Redesigning a nanobody against a DUF1616 protein

The target is a DUF1616 domain-containing protein from Haloquadratum walsbyi: MLLAAIMSTGYLAMNPGLTTAAHSEFFIDPAEPQTNTTTTASYPDRLQPNATTNVTLGIGNHEHQSFSYRITVVWNETTTQSHQLRLADNETRLYPVQLEAPSEPARYRVQFQLYKQNETNPALQTRLFIRVNETATTPR

The starting binder is a nanobody: EVQLVESGGGQVETGGSLRLSCQASGSTSSINQVAWFRQRPGKEREFVATINLDYDSTTYGSSVKGRFTISRDNAKSTVYLQMNSLKPEDTAVYYCYAISDNGFSWGQGTQVTVSS

The predicted pose of the binder on its target:
């Protein structure tokens, strides 16, 4: 059968679009549907000092091969966590990350950065803003 | 701070198409992620699609992948959901959702009805 050599050359020429859209995906999974009448599917925008909560990140690998990723969690300018993942081609993974709020009350930018393979700069980023409340006092 | 208004809903037959719009106003330059959710009758809200506006990276729910396309038009501060090959199970209220520097915003929703 001579079809294999002819097919492989012609097949790639006929179907280049199936293999040329290499990319990765990174997002905050908003599907925490603990909805009640006062709060819709949303992650916490307020925490008490030192409180913990979970945020789920979505990572999609469409790089046409198995891919290693590193995720960092950065509160303002301080990296607090680093996670390593390996995803198969065309895998989307929902990855829960436990956040621990700092002790200092402030409004924080919580940045999530995704690094591909051995790259030293993040390929994708996303973020939340979280207020760490002051110690419990009666509001005025 | 960020207000979202959905439009483009309506009634369409099975196999038809609709394009939803999510127009943002207010502090729109700080929006980093926009998502579409839907709530089918008697069900919880479910994820439909999202776009990371920094990279135009898109992700879809498994039930809509290959049929729906999310896109944006920065000049109009608008995100679109192109819905093709619609099925009766796509009948829902569709909500737009944004993540910004000032928190989270939901739109009011737009009804999509797909008839048999």
């Amino acid at each position: 059968m001579l079809l294999a050599a002819i097919m492989s050359t012609g097949y790639l020429a006929m179907n280049p679009g199936l293999t040329t859209a290499a990319h990765s995906e990174f997002f905050i999974d908003p599907a925490e549907p603990q909805t009640n009448t006062t709060t819709t599917a949303s992650y916490p925008d307020r925490l008490q000092p030192n409180a913990t909560t979970n945020v789920t990140l979505g990572i999609g690998n469409h790089e046409h091969q198995s891919f290693s990723y590193r995720i960092t969690v950065v509160w303002n300018e301080t990296t607090t966590q680093s996670h390593q993942l390996r995803l198969a081609d065309n895998e989307t993974r929902l990855y829960p990350v436990q956040l621990e709020a700092p002790s200092e009350p402030a409004r924080y930018r919580v940045q999530f950065q995704l690094y591909k393979q051995n790259e030293t700069n993040p390929a994708l980023q996303t973020r939340l803003f979280i207020r760490v409340n002051e110690t419990a006092t009666t509001p005025r | 701070e960020v207000q979202l208004v959905e439009s483009g809903g309506g009634q369409v037959e099975t196999g038809g198409s609709l394009r939803l719009s999510c127009q943002a106003s207010g502090s729109t330059s700080s929006i980093n992620q926009v998502a579409w959710f839907r709530q089918r009758p008697g069900k919880e809200r479910e994820f439909v699609a999202t776009i990371n506006l920094d990279y135009d990276s898109t992700t879809y729910g498994s039930s809509v992948k290959g049929r729906f396309t999310i896109s944006r038009d920065n000049a109009k501060s608008t995100v679109y959901l192109q819905m093709n090959s619609l099925k009766p199970e796509d009948t829902a209220v569709y909500y737009c959702y944004a993540i910004s520097d000032n928190g989270f915003s939901w739109g009011q929703g737009t009804q999509v009805t797909v008839s048999s």

The site spans target strands that include Glu25, Phe27, Ile28, Arg107 and the stretch from Leu124 to Phe129, along with loop residues such as Pro30, Ala41 and Tyr43. Numbering runs sequentially along each chain, without an antibody scheme.

All structures and binding changes here come from computer predictions, not lab measurements. Each variant alters the nanobody and is compared with the parent sequence, the best design up to that point.

1. N52W replaces a CDR2 asparagine that hydrogen-bonds to the backbone of target Gln125. Predicted affinity following this change turns out much lower. The model finds no reliable placement for the nanobody, probably because the bulky indole cannot reproduce a small amide's close approach to the strand. Asn52 stays.

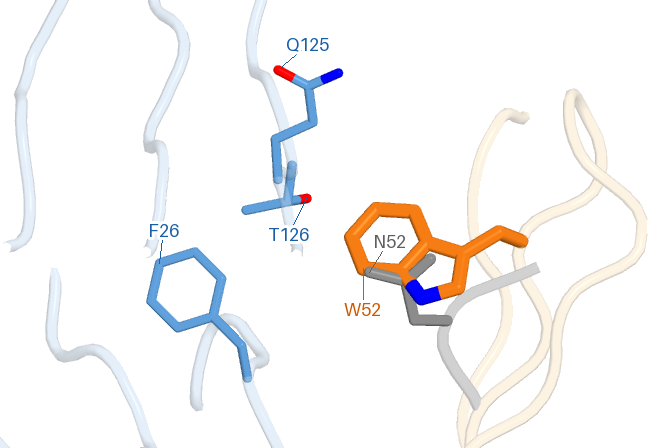
N52W beside target Phe26, Gln125 and Thr126, with the old side chain gray, the new one orange and target residues blue. Dashes in these pictures mark polar contacts in a single prediction; the discussion ignores those that don't recur across predictions.

2. D101P alters a CDR3 aspartate that rests on target Phe129 and hydrogen-bonds through its own backbone to target Arg107. Calculations indicate that the change strongly disfavors complex formation, and it is dropped. No dependable pose emerges. Proline restricts the backbone and lacks an amide hydrogen, so it may distort the loop.

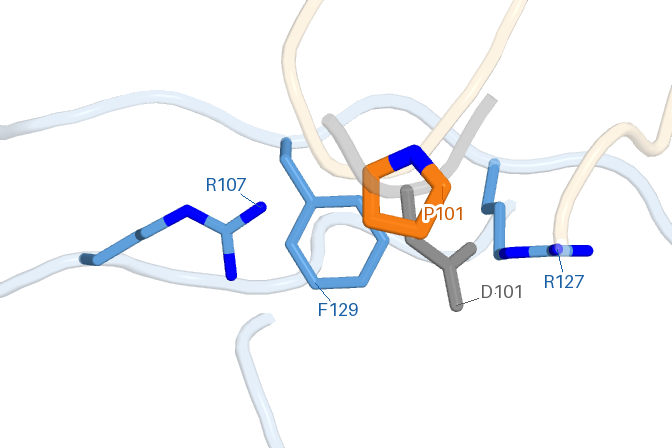
D101P laid onto the parent's pose, with target Arg107, Arg127 and Phe129.

3. S57I removes a CDR2 serine that hydrogen-bonds to the backbone of target Ser24. The change makes predicted binding stronger and is carried forward. Ile57 lies against target Glu25 and Leu124, while binder Phe104 gains contact with target Ala41. The added nonpolar contact seems to outweigh the lost hydrogen bond.

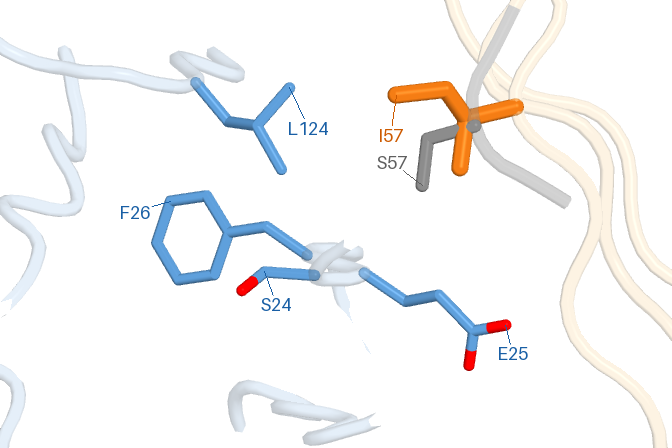
S57I with target Ser24, Glu25, Phe26 and Leu124.

4. I99V shortens a CDR3 side chain that touches target Ile28 and Leu128. Modelled affinity turns out far lower, so the parent sequence stands. With no trustworthy pose to inspect, one can only infer that valine is too short to reach the hydrophobic surface here.

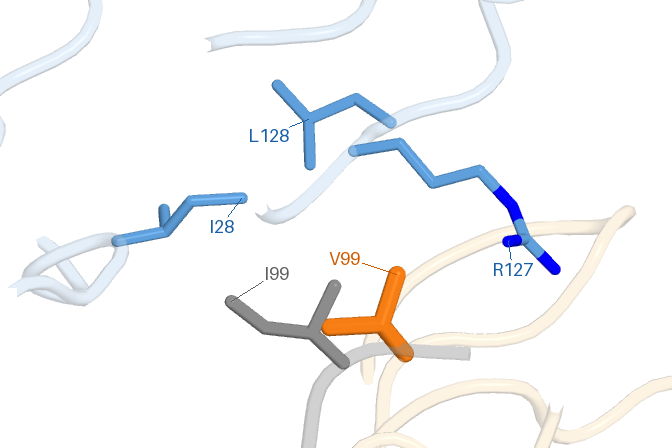
I99V with target Ile28, Arg127 and Leu128.

5. D54W and Y55I come together in CDR2. Asp54 forms a salt bridge with target Arg127, while Tyr55 leans on target Leu124 and hydrogen-bonds to the Gln125 backbone. In the calculations, the pair heavily disfavors complex formation, and neither is kept. The binding mode becomes uncertain. Losing both polar links is a plausible cause, but the blame cannot be divided.

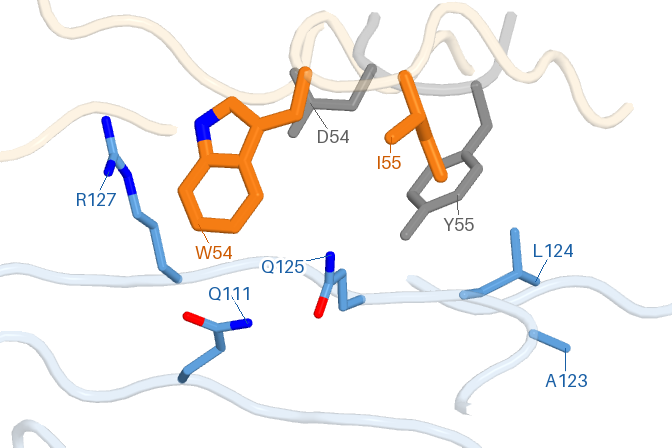
D54W and Y55I near target Leu124, Gln125 and Arg127.

6. Y97H puts a smaller ring at a CDR3 position that contacts target Pro30. This makes computed binding stronger, and His97 joins the parent sequence. Histidine still touches Pro30, and the nanobody shifts on the target. The smaller ring may let it settle better, though the contacts alone don't explain the gain.

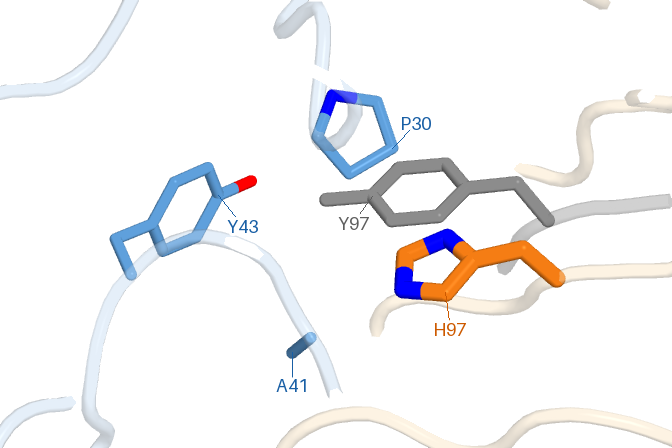
Y97H with target Pro30, Ala41 and Tyr43.

7. Y55H and I57V trim two CDR2 residues. Both touch target Leu124; Tyr55 also bonds to the target's Gln125 backbone, and Ile57 meets its Glu25. Predicted affinity comes out higher, and both changes are kept. His55 preserves tyrosine's contacts, Val57 retains Glu25, and binder Asn52 gains hydrogen bonds to the backbone of target Phe26 and Gln125. Together, the smaller side chains may let CDR2 sit closer to the strands.

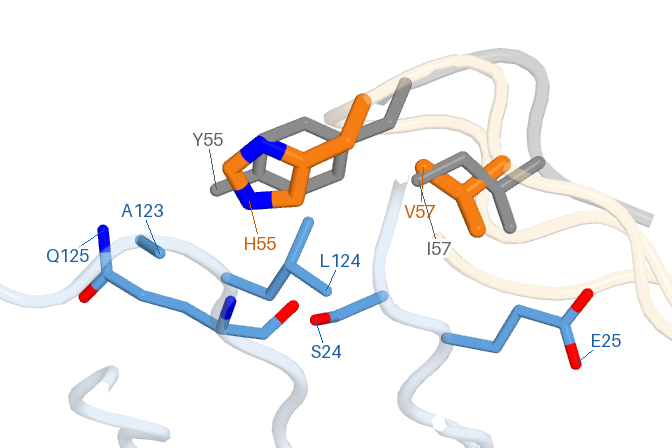
Y55H and I57V near target Glu25, Leu124 and Gln125.

8. D54E lengthens the acidic side chain paired with target Arg127. Calculations indicate that it is roughly neutral toward complex formation, so Asp54 remains. Glu54 gives up the salt bridge but touches and hydrogen-bonds to target Gln125, apparently an even trade.

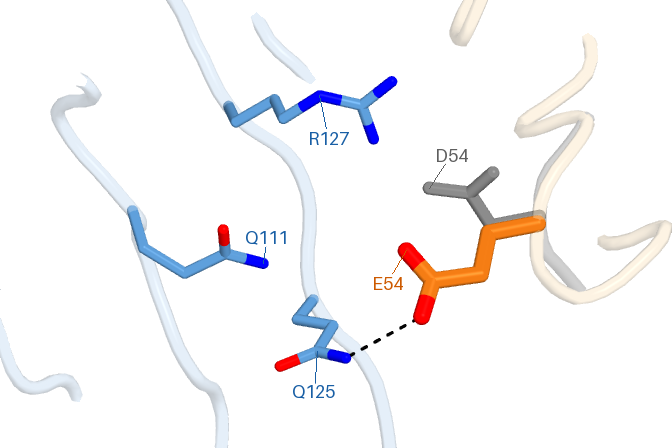
D54E with target Gln111, Gln125 and Arg127.

9. T59V swaps a hydroxyl for a methyl in a CDR2 residue that hydrogen-bonds to target Glu25 and sits against both Glu25 and Phe27. The swap makes predicted binding much weaker and is discarded. Valine keeps the packing but loses the hydrogen bond, and binder Asn52 loses its bond to target Phe26. Since the two side chains are so alike in shape, the hydroxyl is probably what matters.

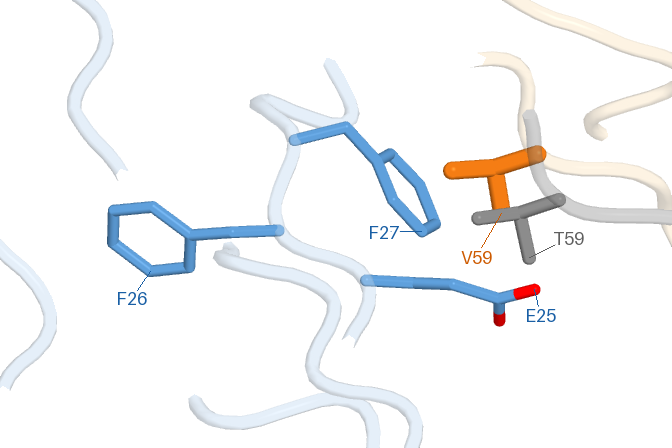
T59V with target Glu25, Phe26 and Phe27.

10. D101F replaces an aspartate that now forms a salt bridge with target Arg127, besides its contacts with Arg107 and Phe129. Computed affinity turns out far lower, and Asp101 stays. Phe101 rests against target Arg107 and Phe129 but makes neither polar link. Binder Gln33 also loses its packing against target Phe27 and Ile28, and binder Asn52 its bond to Phe26. New contacts from binder Phe104 and Trp106, to target Ile28 and Pro30 respectively, seem poor compensation for losing a negative charge beside two arginines.

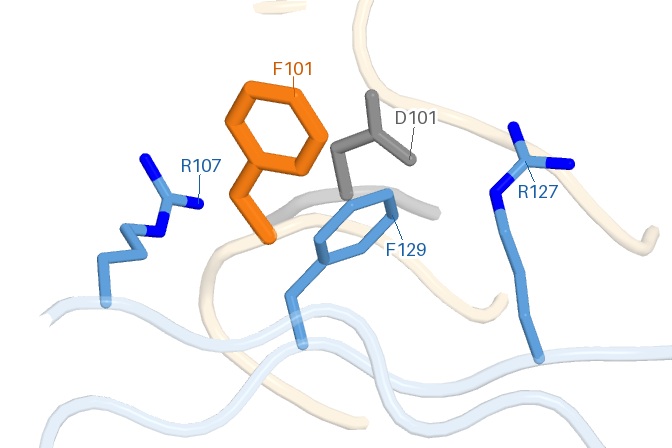
D101F with target Arg107, Arg127 and Phe129.

11. S30Y and N52G span two loops. In CDR1, Ser30 hydrogen-bonds through its backbone to target Arg127; in CDR2, Asn52 bonds to the backbone of target Phe26 and Gln125. The model indicates that the pair sharply disfavors complex formation, and both are dropped. No convincing arrangement is found. Glycine lacks the amide that holds the strands, a likely cause, though the tyrosine may contribute.

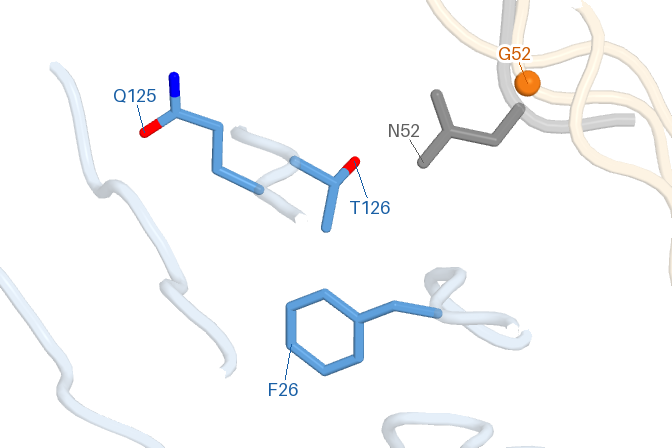
N52G with target Phe26, Gln125 and Thr126.

12. I99T and D101N both alter CDR3, where Ile99 touches target Ile28 and Leu128, and Asp101 engages target Arg107, Arg127 and Phe129. Together they make modelled binding weaker, leaving the parent sequence in place. Thr99 only grazes the target, and Asn101 keeps the Arg107 and Phe129 contacts without the salt bridge. Binder Phe104 and Trp106 again pick up target Ile28 and Pro30. Lost packing, lost charge or both could explain the decline.

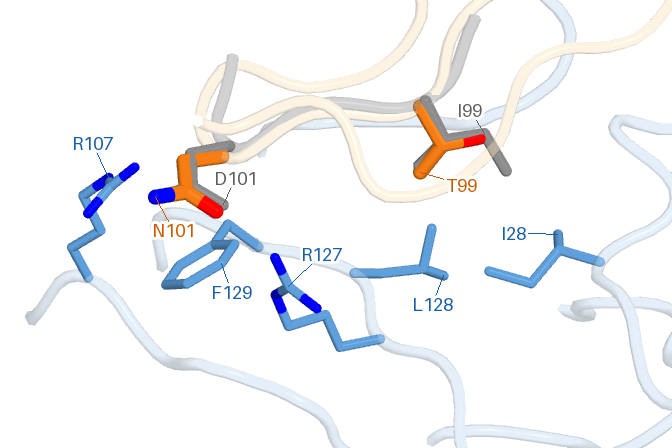
I99T and D101N near target Ile28, Arg107, Arg127, Leu128 and Phe129.

13. T50V exchanges a hydroxyl for a methyl where CDR2 meets target Phe27. Predicted affinity following the change turns out higher, and Val50 is carried forward. It touches the same ring. Unlike Thr59, this threonine has no hydrogen bond to the target to lose, so a fully nonpolar side chain probably suits its aromatic neighbor better.

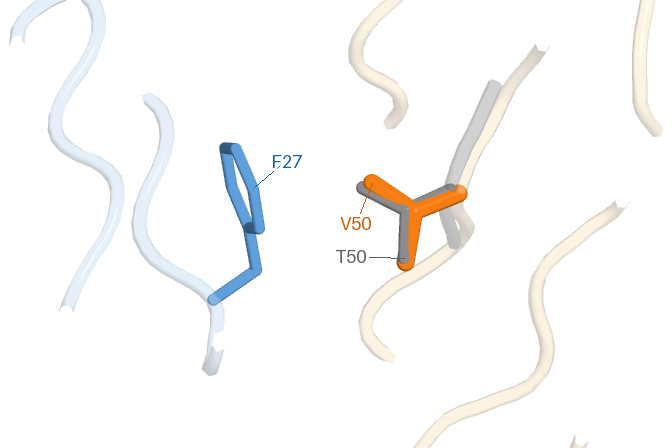
T50V with target Phe27.

14. V57H and G103W add two rings. Val57 lies against target Glu25, while Gly103 in CDR3 has no consistent target contact. Calculations show the pair strongly disfavoring complex formation, so neither is kept. The nanobody has no well-defined position. Histidine may crowd the strand, or tryptophan may disrupt a loop shape that needs glycine.

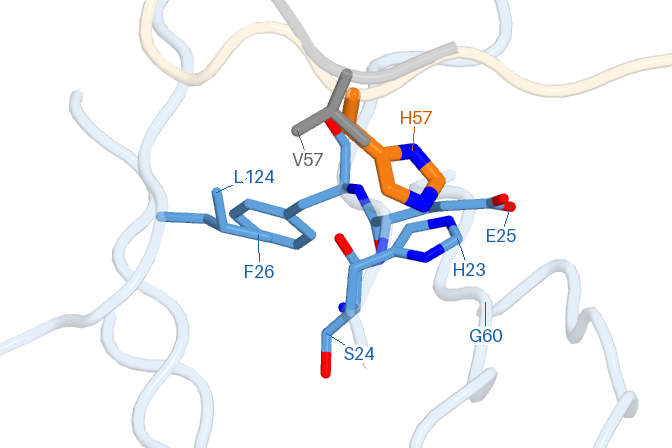
V57H laid onto the parent's pose, near target Ser24, Glu25, Phe26 and Leu124.

15. T58A and I99L change a CDR2 threonine that just brushes target Glu25 and the isoleucine touching target Ile28 and Leu128. They make predicted binding stronger, and both are kept. Ala58 remains peripheral, while Leu99 switches to target Tyr43, which also gains a hydrogen bond from binder Gln33. Leucine's different branching may suit this surface, but its effect cannot be separated from alanine's.

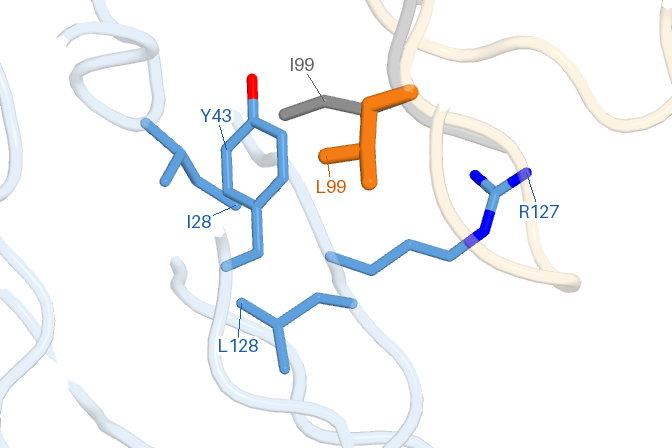
I99L with target Ile28, Tyr43, Arg127 and Leu128.

The best design carries T50V, Y55H, S57V, T58A, Y97H and I99L. Its interface is modelled with confidence, and it is predicted to bind far better than the starting nanobody.

Its sequence is: EVQLVESGGGQVETGGSLRLSCQASGSTSSINQVAWFRQRPGKEREFVAVINLDHDVATYGSSVKGRFTISRDNAKSTVYLQMNSLKPEDTAVYYCHALSDNGFSWGQGTQVTVSS

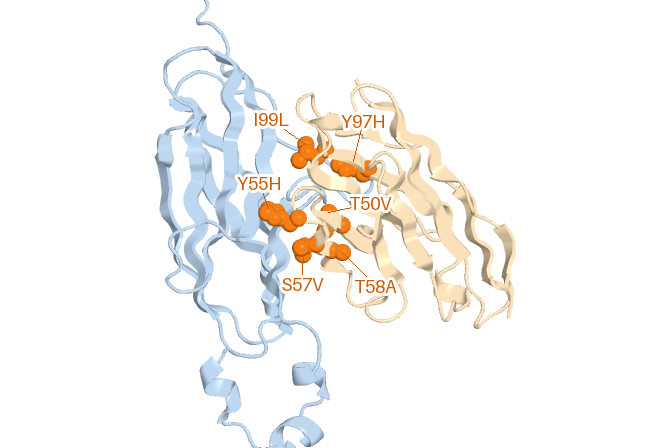
The final complex, with the target pale blue, the binder pale orange and side chains that differ from the start as orange spheres.

So what does this target want? The predictions favor a binder with polar anchors along the strands: Asn52 against the backbone of target Phe26 and Gln125, the Thr59 hydroxyl on target Glu25, and a negative Asp101 beside target Arg107 and Arg127. Binder position 54 accepts either acidic residue.

Around those anchors, they favor modestly sized side chains: Val50 on target Phe27, Val57 on Glu25, His55 by Leu124 and Gln125, and His97 by Ala41 and Tyr43. Binder position 99 appears to need a hydrophobic residue as large as leucine or isoleucine. The support for His55, Val57 and Leu99 comes from paired changes.

The predictions argue against shortening position 99, stripping an anchor of its polar group, placing proline at 101, or putting a large aromatic ring at 52 or 101.